The chemical problem at this site on dihydroorotate dehydrogenase was its mixed character. An antibody Fv had to cover an exposed strand bearing glutamines and a tyrosine, a loop containing proline and methionine, and a partly nonpolar helix face, while accommodating nearby arginines and an aspartate.

Target sequence: MVEYEYQQLYLPRGMSRNAVRQLLTAHAEYGHWELVRLRLYADGSRRVWLRRKIIRVKRTLQANRV

Starting Fv: VH: EVQLVESGGGLVQPGGSLRLSCAASGYIFKLYTINWVRQAPGKGLEWVGRIYPFSGFTQYSGKFKGRFTISADTSKNTAYLQMNSLRAEDTAVYYCARASPLPDRRTDVWGQGTLVTVSS VL: DIQMTQSPSSLSASVGDRVTITCRSSQSITYYDGYNFLEWYQQKPGKAPKLLIYKASTLQSGVPSRFSGSGSGTDFTLTISSLQPEDFATYYCFQNLIDSSTFGQGTKVEIK

Computed backbone of the complex, before any changes:
């Protein structure tokens, strides 16, 4: 089963489309966040929904026998 | 652990200039905002401005009329506050503080502050 | 800039008292989705501010449950349900809107 964690960003008006792309690229590169949705509001501000896979490290019983 | 450390404060004459630094560690610097906040002796907190390091986008309190400039160097994980044409009323402890770009947009990590004294 | 006005400017109370501090903004700081861009900070002399509450009502990790926040739009409240000796401090509201931010003038809480 694949589990996701979710985050949202609130971005100010006056931030260019290129700056928003740079933000999304940075979150993808450094945090493995993927874009779920972006909404542009009438005042020019944006709300961004991000998600990423939760990676769980399982401990094995054999690791404890050493 | 997440840490912010301000430096560069000191004594300066009116009309002078000073650059403060905010060295960040323990997190991915370009993904979070850095705010500058000051507090004059015996007075309340005053927001100066903030920067989004990923793009260099800045926002300022209107009180400073372009005398202060915020910048960041993502290769050094450091934000800066350049203060020009300093006045006695700029005497304060200057804090930097990280704000999450996450849905809660909280300011969760503060530095210890650096004192700027403007006097002749 | 959005003005933030706290009330009262100072107060004295006894250990165990319920304390209420209000904060009013000059315009709404509630976003389109209902998000309240309002934070509460505690500051003790000589120390950096400490975050207590964000999103108007969400308790920061590690903050005692006697602290709570409420409100929306322009009117917000910080409540300390049972004041403790370590709660002697100055409290600030902070609007953290997307475009700008503003602190309230502060409320000094003194323990009798």
């Amino acid at each position: 089963m694949v589990e996701y964690e979710y985050q949202q960003l609130y971005l100010p008006r006056g931030m260019s489309r290129n700056a928003v792309r740079q933000l999304l690229t940075a979150h993808a590169e450094y945090g493995h966040w993927e874009l779920v949705r972006l909404r542009l509001y009438a005042d020019g501000s944006r709300r961004v929904w991000l998600r990423r896979k939760i990676i769980r490290v399982k401990r094995t019983l054999q690791a404890n026998r050493v | 652990e997440v840490q912010l450390v301000e430096s560069g404060g000191g004594l300066v004459q009116p009309g002078g200039s000073l650059r403060l630094s905010c060295a960040a560690s323990g997190y991915i610097f370009k993904l979070y905002t850095i705010n500058w906040v000051r507090q004059a002796p015996g007075k309340g907190l005053e927001w100066v401005g903030r920067i989004y390091p990923f793009s260099g986008f800045t926002q300022y309190s209107g009180k400073f009329k372009g005398r202060f400039t915020i910048s960041a160097d993502t290769s050094k994980n450091t934000a800066y506050l350049q203060m020009n044409s300093l006045r006695a009323e700029d005497t304060a402890v200057y804090y930097c503080a990280r704000a999450s770009p996450l849905p809660d947009r909280r300011t969760d990590v503060w530095g210890q502050g650096t004192l700027v004294t403007v006097s002749s | 800039d959005i003005q933030m006005t706290q009330s009262p400017s100072s107060l004295s109370a006894s250990v165990g008292d319920r304390v209420t501090i209000t904060c009013r903004s000059s315009q709404s700081i509630t976003y389109y989705d209902g998000y309240n861009f309002l934070e509460w900070y505690q500051q003790k002399p000589g120390k950096a501010p400490k975050l207590l509450i964000y999103k108007a009502s969400t308790l920061q990790s590690g903050v005692p449950s006697r602290f709570s926040g409420s409100g929306s739009g322009t009117d917000f409240t910080l409540t300390i349900s049972s004041l403790q000796p370590e709660d002697f401090a100055t409290y600030y509201c902070f609007q953290n809107l997307i475009d700008s931010s503003t602190f309230g003038q502060g409320t000094k809480v003194e323990i009798k």

All structures and binding changes described here came from computational prediction, and none was measured in the lab. Numbering is sequential along each chain. Binder residues and mutations are marked VH or VL, and unmarked residues belong to the target. Each variant was compared with its parent, the leading design at the time, beginning with the starting Fv.

Together, VL Y32S, Y35N, I98F and D99T were predicted to make the binder far less potent than the parent. In the parent, VL Y32 lay against Y41 and hydrogen-bonded to D43, VL Y35 and VL I98 touched Y10, and VL D99 formed a salt bridge with R13. The variant had no reliable placement on the target. Losing aromatic surface and a charge pair could explain that, but the mutations could not be separated.

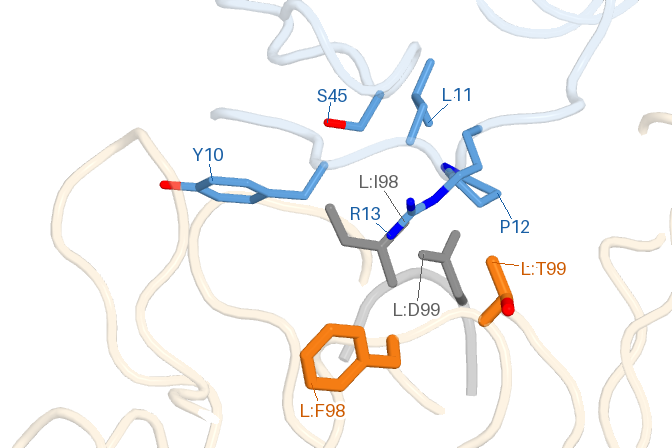
VL I98F and D99T overlaid on the parent's pose near Y10, P12 and R13, with old side chains gray, new ones orange and target residues blue. The close-ups each come from a single predicted structure, whose polar contacts are dashed; some don't hold up in repeat predictions, and the text doesn't count them.

With VH F57Y and VL D33I, binding was expected to fall sharply relative to the parent. VH F57 had covered P12, G14 and M15, while VL D33 had hydrogen-bonded to Y10 and paired with R47. No dependable complex emerged. Isoleucine can make neither polar interaction, which made it the likelier cause, though the added tyrosine hydroxyl was not tested alone.

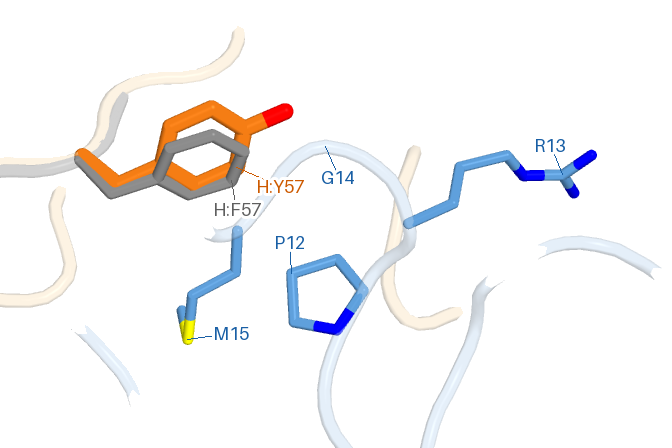
VH F57Y overlaid on the parent's pose beside P12, R13, G14 and M15.

The combination of VL Y32I, D33G, F37R and D99E greatly weakened the predicted interaction. It removed the side chains that bonded to D43 and R47, and put a positive charge where VL F37 had rested against Y10. Glutamate kept the negative charge facing R13, with a longer reach. The binding geometry was too uncertain to apportion the loss.

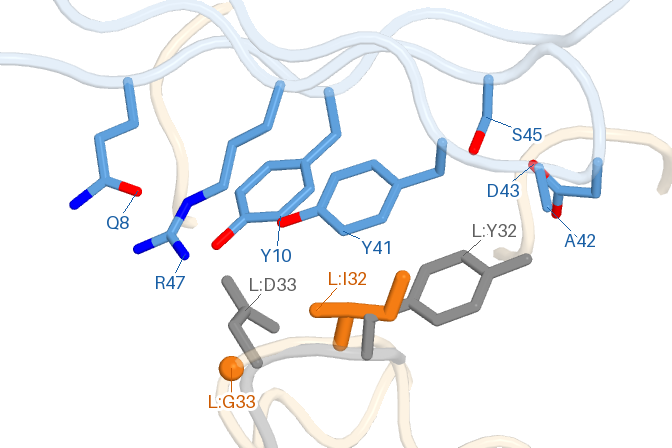
VL Y32I and D33G overlaid on the parent's pose near Y10, Y41, D43 and R47.

The VL Y31D variant was modelled as a far worse binder than the parent. This CDR-L1 tyrosine had contacted Y10, Y41 and S45, and hydrogen-bonded to S45. The aspartate variant found no convincing pose. A short, charged side chain presumably could not replace a ring spanning two target tyrosines, even with R47 nearby.

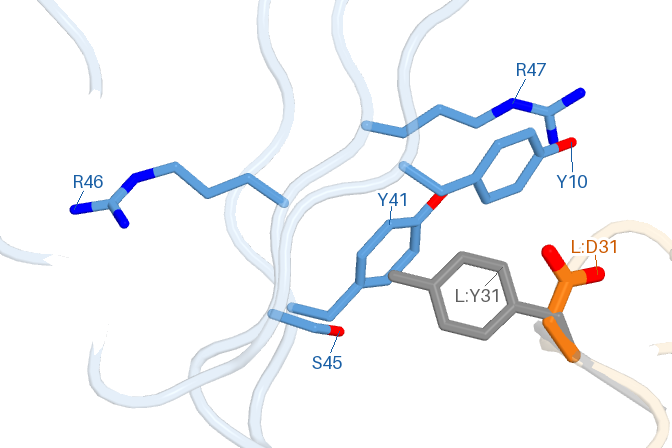
VL Y31D with Y10, Y41, S45 and R47.

With VH Y52M, predicted binding suffered. The CDR-H2 tyrosine had sat against P12 and M15, and the methionine's contacts could not be established. Proline stacks well on aromatic faces, so a flexible side chain may have been a poor substitute despite being hydrophobic.

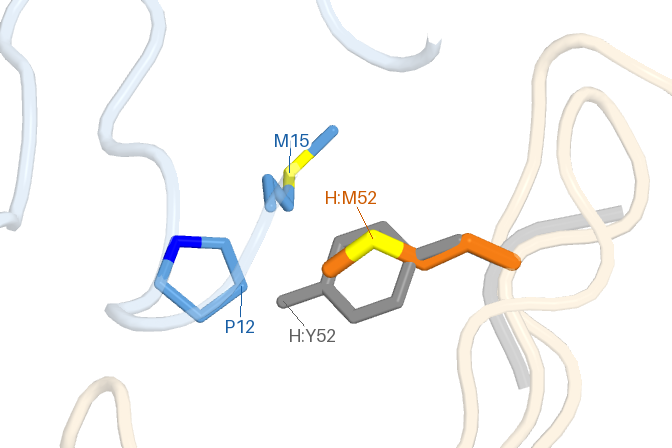
VH Y52M beside P12 and M15.

In the model, VH Y52Q with VL Y31I probably impaired recognition severely. Both positions lost their rings, one facing P12 and M15 and the other facing Y10 and Y41, and the complex was left poorly defined. This agreed with the single mutations at both positions, although it did not test glutamine or isoleucine individually.

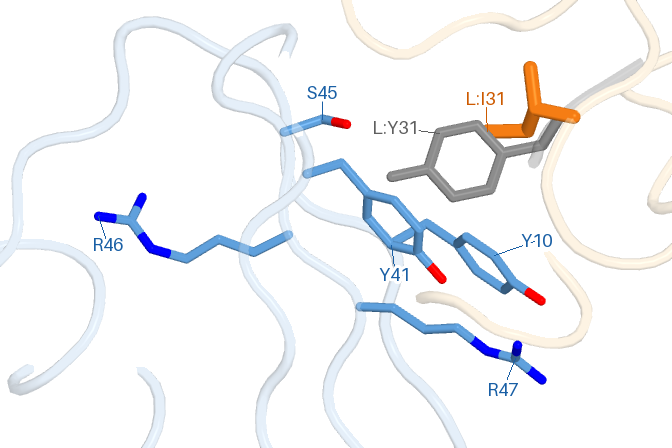
VL Y31I overlaid on the parent's pose near Y10, Y41 and S45.

VH I28V, L31N, Q59Y and R105L gave a binder expected to be much less potent. In the parent, VH I28 met Y30 and VH L31 met A26 and H27 on the helix, while VH Q59 touched P12 and VH R105 touched Y10. No trustworthy pose was obtained. Reduced nonpolar coverage of the helix was one possible cause among several.

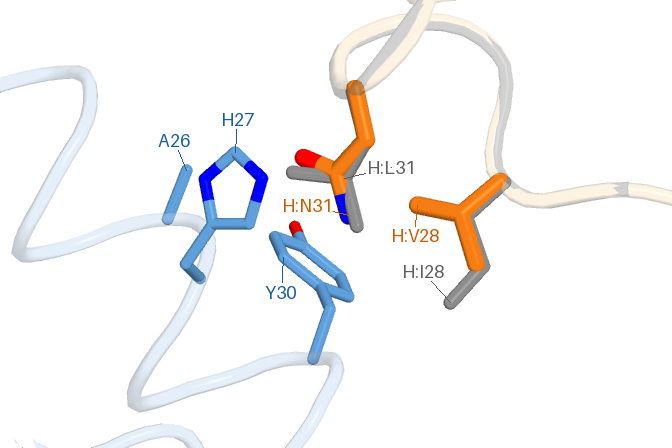
VH L31N and I28V overlaid on the parent's pose beside A26, H27 and Y30.

Once VH F57N and Q59W were combined with VL Y31N and D99W, binding was predicted to drop steeply. Asparagines replaced the rings that had covered the P12 loop and the Y10/Y41 patch, and bulky tryptophans replaced the residues facing P12 and R13. Again the Fv could not be placed with confidence. The new aromatics apparently did not compensate for what was removed.

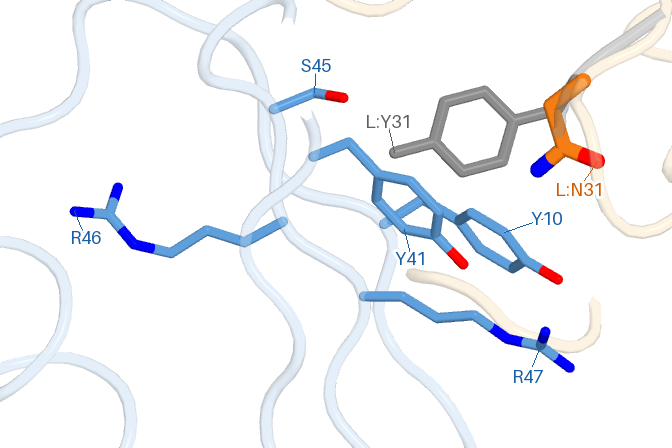
VL Y31N overlaid on the parent's pose near Y10, Y41 and S45.

On its own, VH S55D markedly weakened the computed interaction. The serine had sat against A19, and the variant had no well-defined binding mode. A carboxylate is costly to strip of water, and an alanine methyl group offers nothing in return, so the position probably suited a small neutral residue.

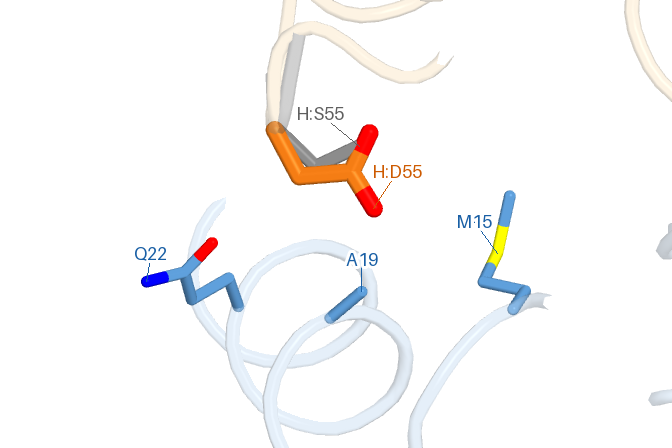
VH S55D near M15, A19 and Q22.

The variant carrying VH L102I and VL D99H was predicted to be a far better binder than the parent, and became the new parent. VH I102 kept the leucine's contact with Q7 and also reached L9. VL H99 gave up the salt bridge to R13 but hydrogen-bonded to both R13 and D43. Elsewhere, VH F54 gained contact with A19, and VL Y32 bonded to the D43 backbone. Histidine can both donate and accept hydrogen bonds, which may suit a spot between opposite charges, but neither mutation could be credited alone.

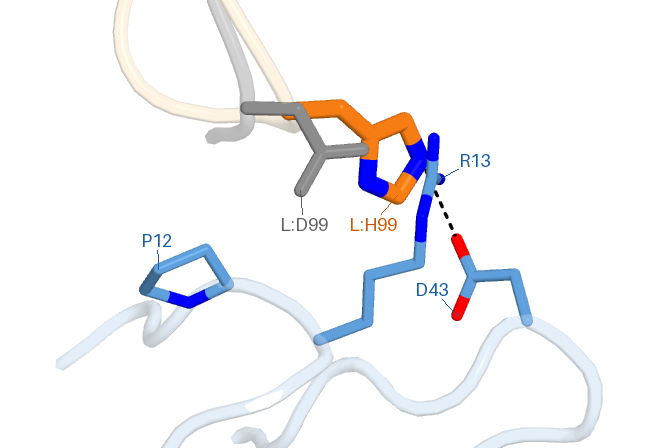
VL D99H with P12, R13 and D43.

With VH K30M, modelled binding suffered badly. Methionine touched Y30 just as lysine had, yet VH F54 lost contact with M15 and A19, and VL Y31 no longer rested against S45. The local contact did not explain the loss, and the distant changes suggested a subtle reseating of the Fv.

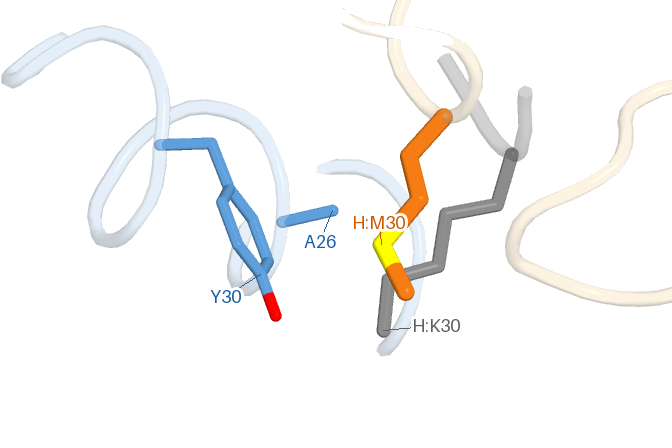
VH K30M beside A26 and Y30.

According to the model, VH S100T probably impaired recognition to a large degree. Neither serine nor threonine made steady contact with the target, but the pose shifted and VH F54 left A19. The added methyl group may have altered the shape of CDR-H3, an indirect effect that the contacts could not confirm.

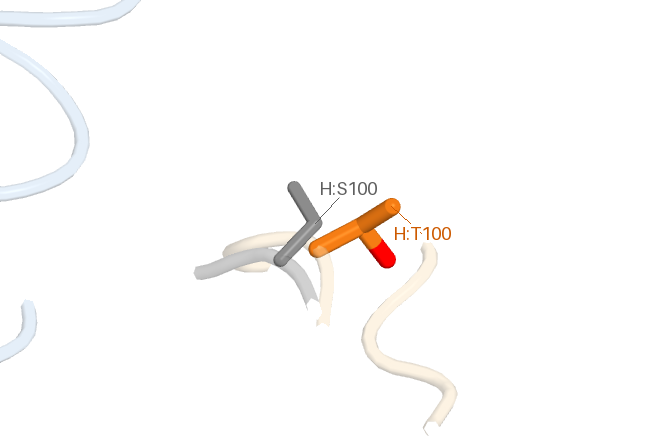
VH S100T, with the parent overlaid on the variant's pose and no target residue close enough to draw.

VH A99S, I102N and P103D, together with VL I98P, were predicted to make the binder more potent, and all were carried forward. VH N102 traded contact with L9 for a hydrogen bond to Q7. Where VH P103 had touched Y10, the aspartate also reached Q7 and Q8, made a backbone-to-backbone hydrogen bond with Q8, and formed a salt bridge with R65. Replacing proline frees a backbone NH, which plausibly helped CDR-H3 pair with the strand. VL P98 settled against Y10 and P12, whereas the isoleucine had by then only grazed P12. VH position 99 made no steady contact before or after. VH F54 also reached Q22, while VH K30 left Y30. The gain belonged to the set as a whole.

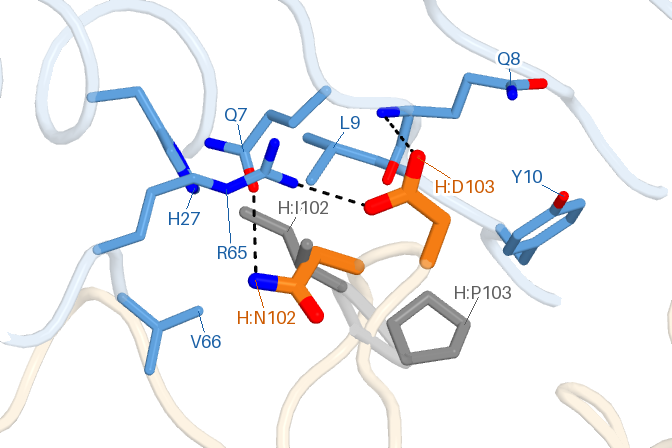
VH P103D and I102N with Q7, Q8, L9, Y10 and R65.

With VH D103I, binding was expected to decrease relative to this new parent. Isoleucine kept the backbone pairing with Q8 and the contact with Y10, but lost Q7, the additional hydrogen bond to the Q8 backbone, and the R65 salt bridge. VL Y31 also drew away from Y41. The aspartate side chain therefore seemed to contribute something beyond an available backbone NH.

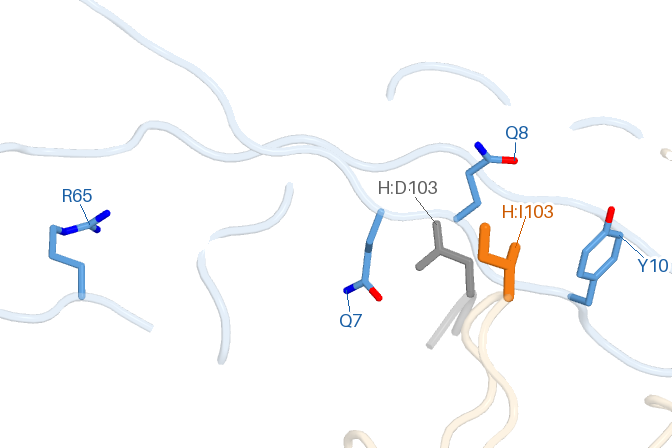
VH D103I with Q7, Q8, Y10 and R65.

Combining VH F57Y and D103K with VL Y32N and D33N strongly weakened the predicted interaction. VH Y57 kept its loop contacts and added a hydrogen bond to the R13 backbone, but VH K103 retained only the backbone pairing with Q8. VL N32 lost D43 and merely brushed Y41 and R47. VL N33 still bonded to Y10 but lost the R47 salt bridge, and VL Y31 let go of Y41 and S45. Losing both charge pairs and loosening CDR-L1 probably outweighed the new bond.

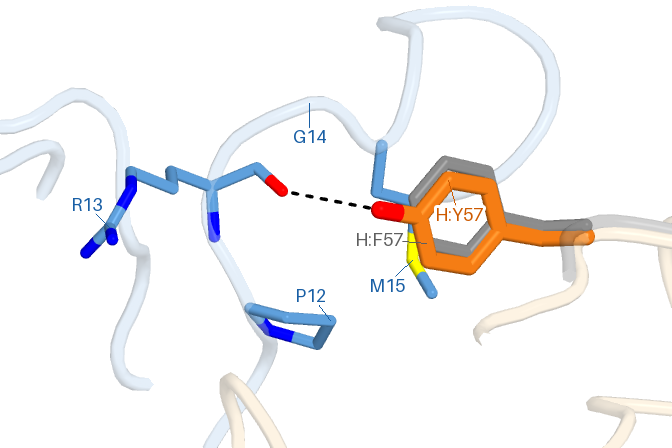
VH F57Y beside P12, R13, G14 and M15.

The VH F54S variant was computed to be a better binder than the parent, and was kept. Phenylalanine had contacted M15, A19, Q22 and L23, whereas serine touched only L23. However, VH K30 now reached A26, VH S55 reached Q22, and VL P98 reached L11. The smaller side chain may have let its neighbors settle closer, so the ring's broad contact had not necessarily meant a good fit.

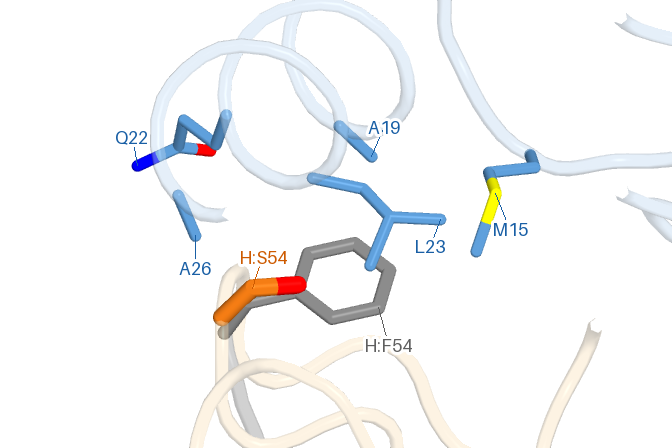
VH F54S with M15, A19, Q22, L23 and A26.

That variant was the best design overall, with a confidently modelled interface and much better predicted binding than the starting Fv. It carried VH F54S, A99S, L102N and P103D, and VL I98P and D99H.

Final Fv: VH: EVQLVESGGGLVQPGGSLRLSCAASGYIFKLYTINWVRQAPGKGLEWVGRIYPSSGFTQYSGKFKGRFTISADTSKNTAYLQMNSLRAEDTAVYYCARSSPNDDRRTDVWGQGTLVTVSS VL: DIQMTQSPSSLSASVGDRVTITCRSSQSITYYDGYNFLEWYQQKPGKAPKLLIYKASTLQSGVPSRFSGSGSGTDFTLTISSLQPEDFATYYCFQNLPHSSTFGQGTKVEIK

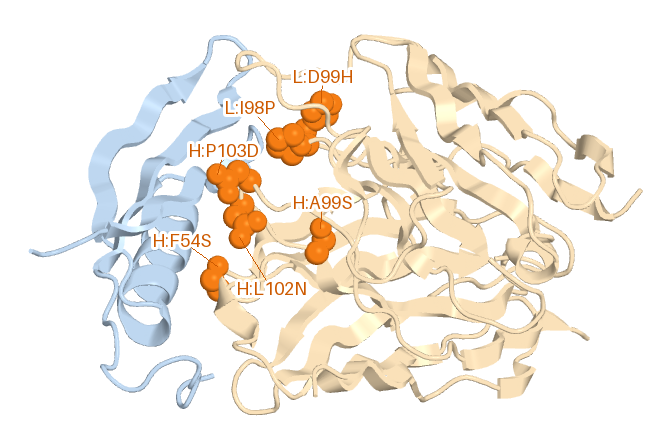
The final complex, with the target pale blue, the binder pale orange and side chains that differ from the start shown as orange spheres.

The predictions favored an interface centered on Y10 and P12. Around Y10, they favored aromatic side chains at VL 31, 32, 35 and 37, with VL Y31 and VL Y32 also reaching Y41 and bonding to S45 and D43, and an acid at VL 33 for R47. Over P12 and M15, they favored rings at VH 52 and 57. Of these positions, only VL 31 and VH 52 were tested singly. Proline at VL 98 and histidine at VL 99 suited the P12/R13 loop, though both arrived alongside other mutations.

Along the strand, the predictions favored a polar CDR-H3, with VH N102 bonding to Q7 and the backbones of VH D103 and VH P101 pairing with Q8 and Y10. Aspartate was preferred to isoleucine at VH 103, although its R65 salt bridge did not persist in the final model. Against the helix, they favored small neutral residues at VH 54 and 55, and the final design retained nonpolar ones at VH 28 and 31. They disfavored removing the rings at VL 31 or VH 52, placing an acid against A19, and even the mild-looking VH K30M and S100T, whose effects appeared elsewhere in the interface.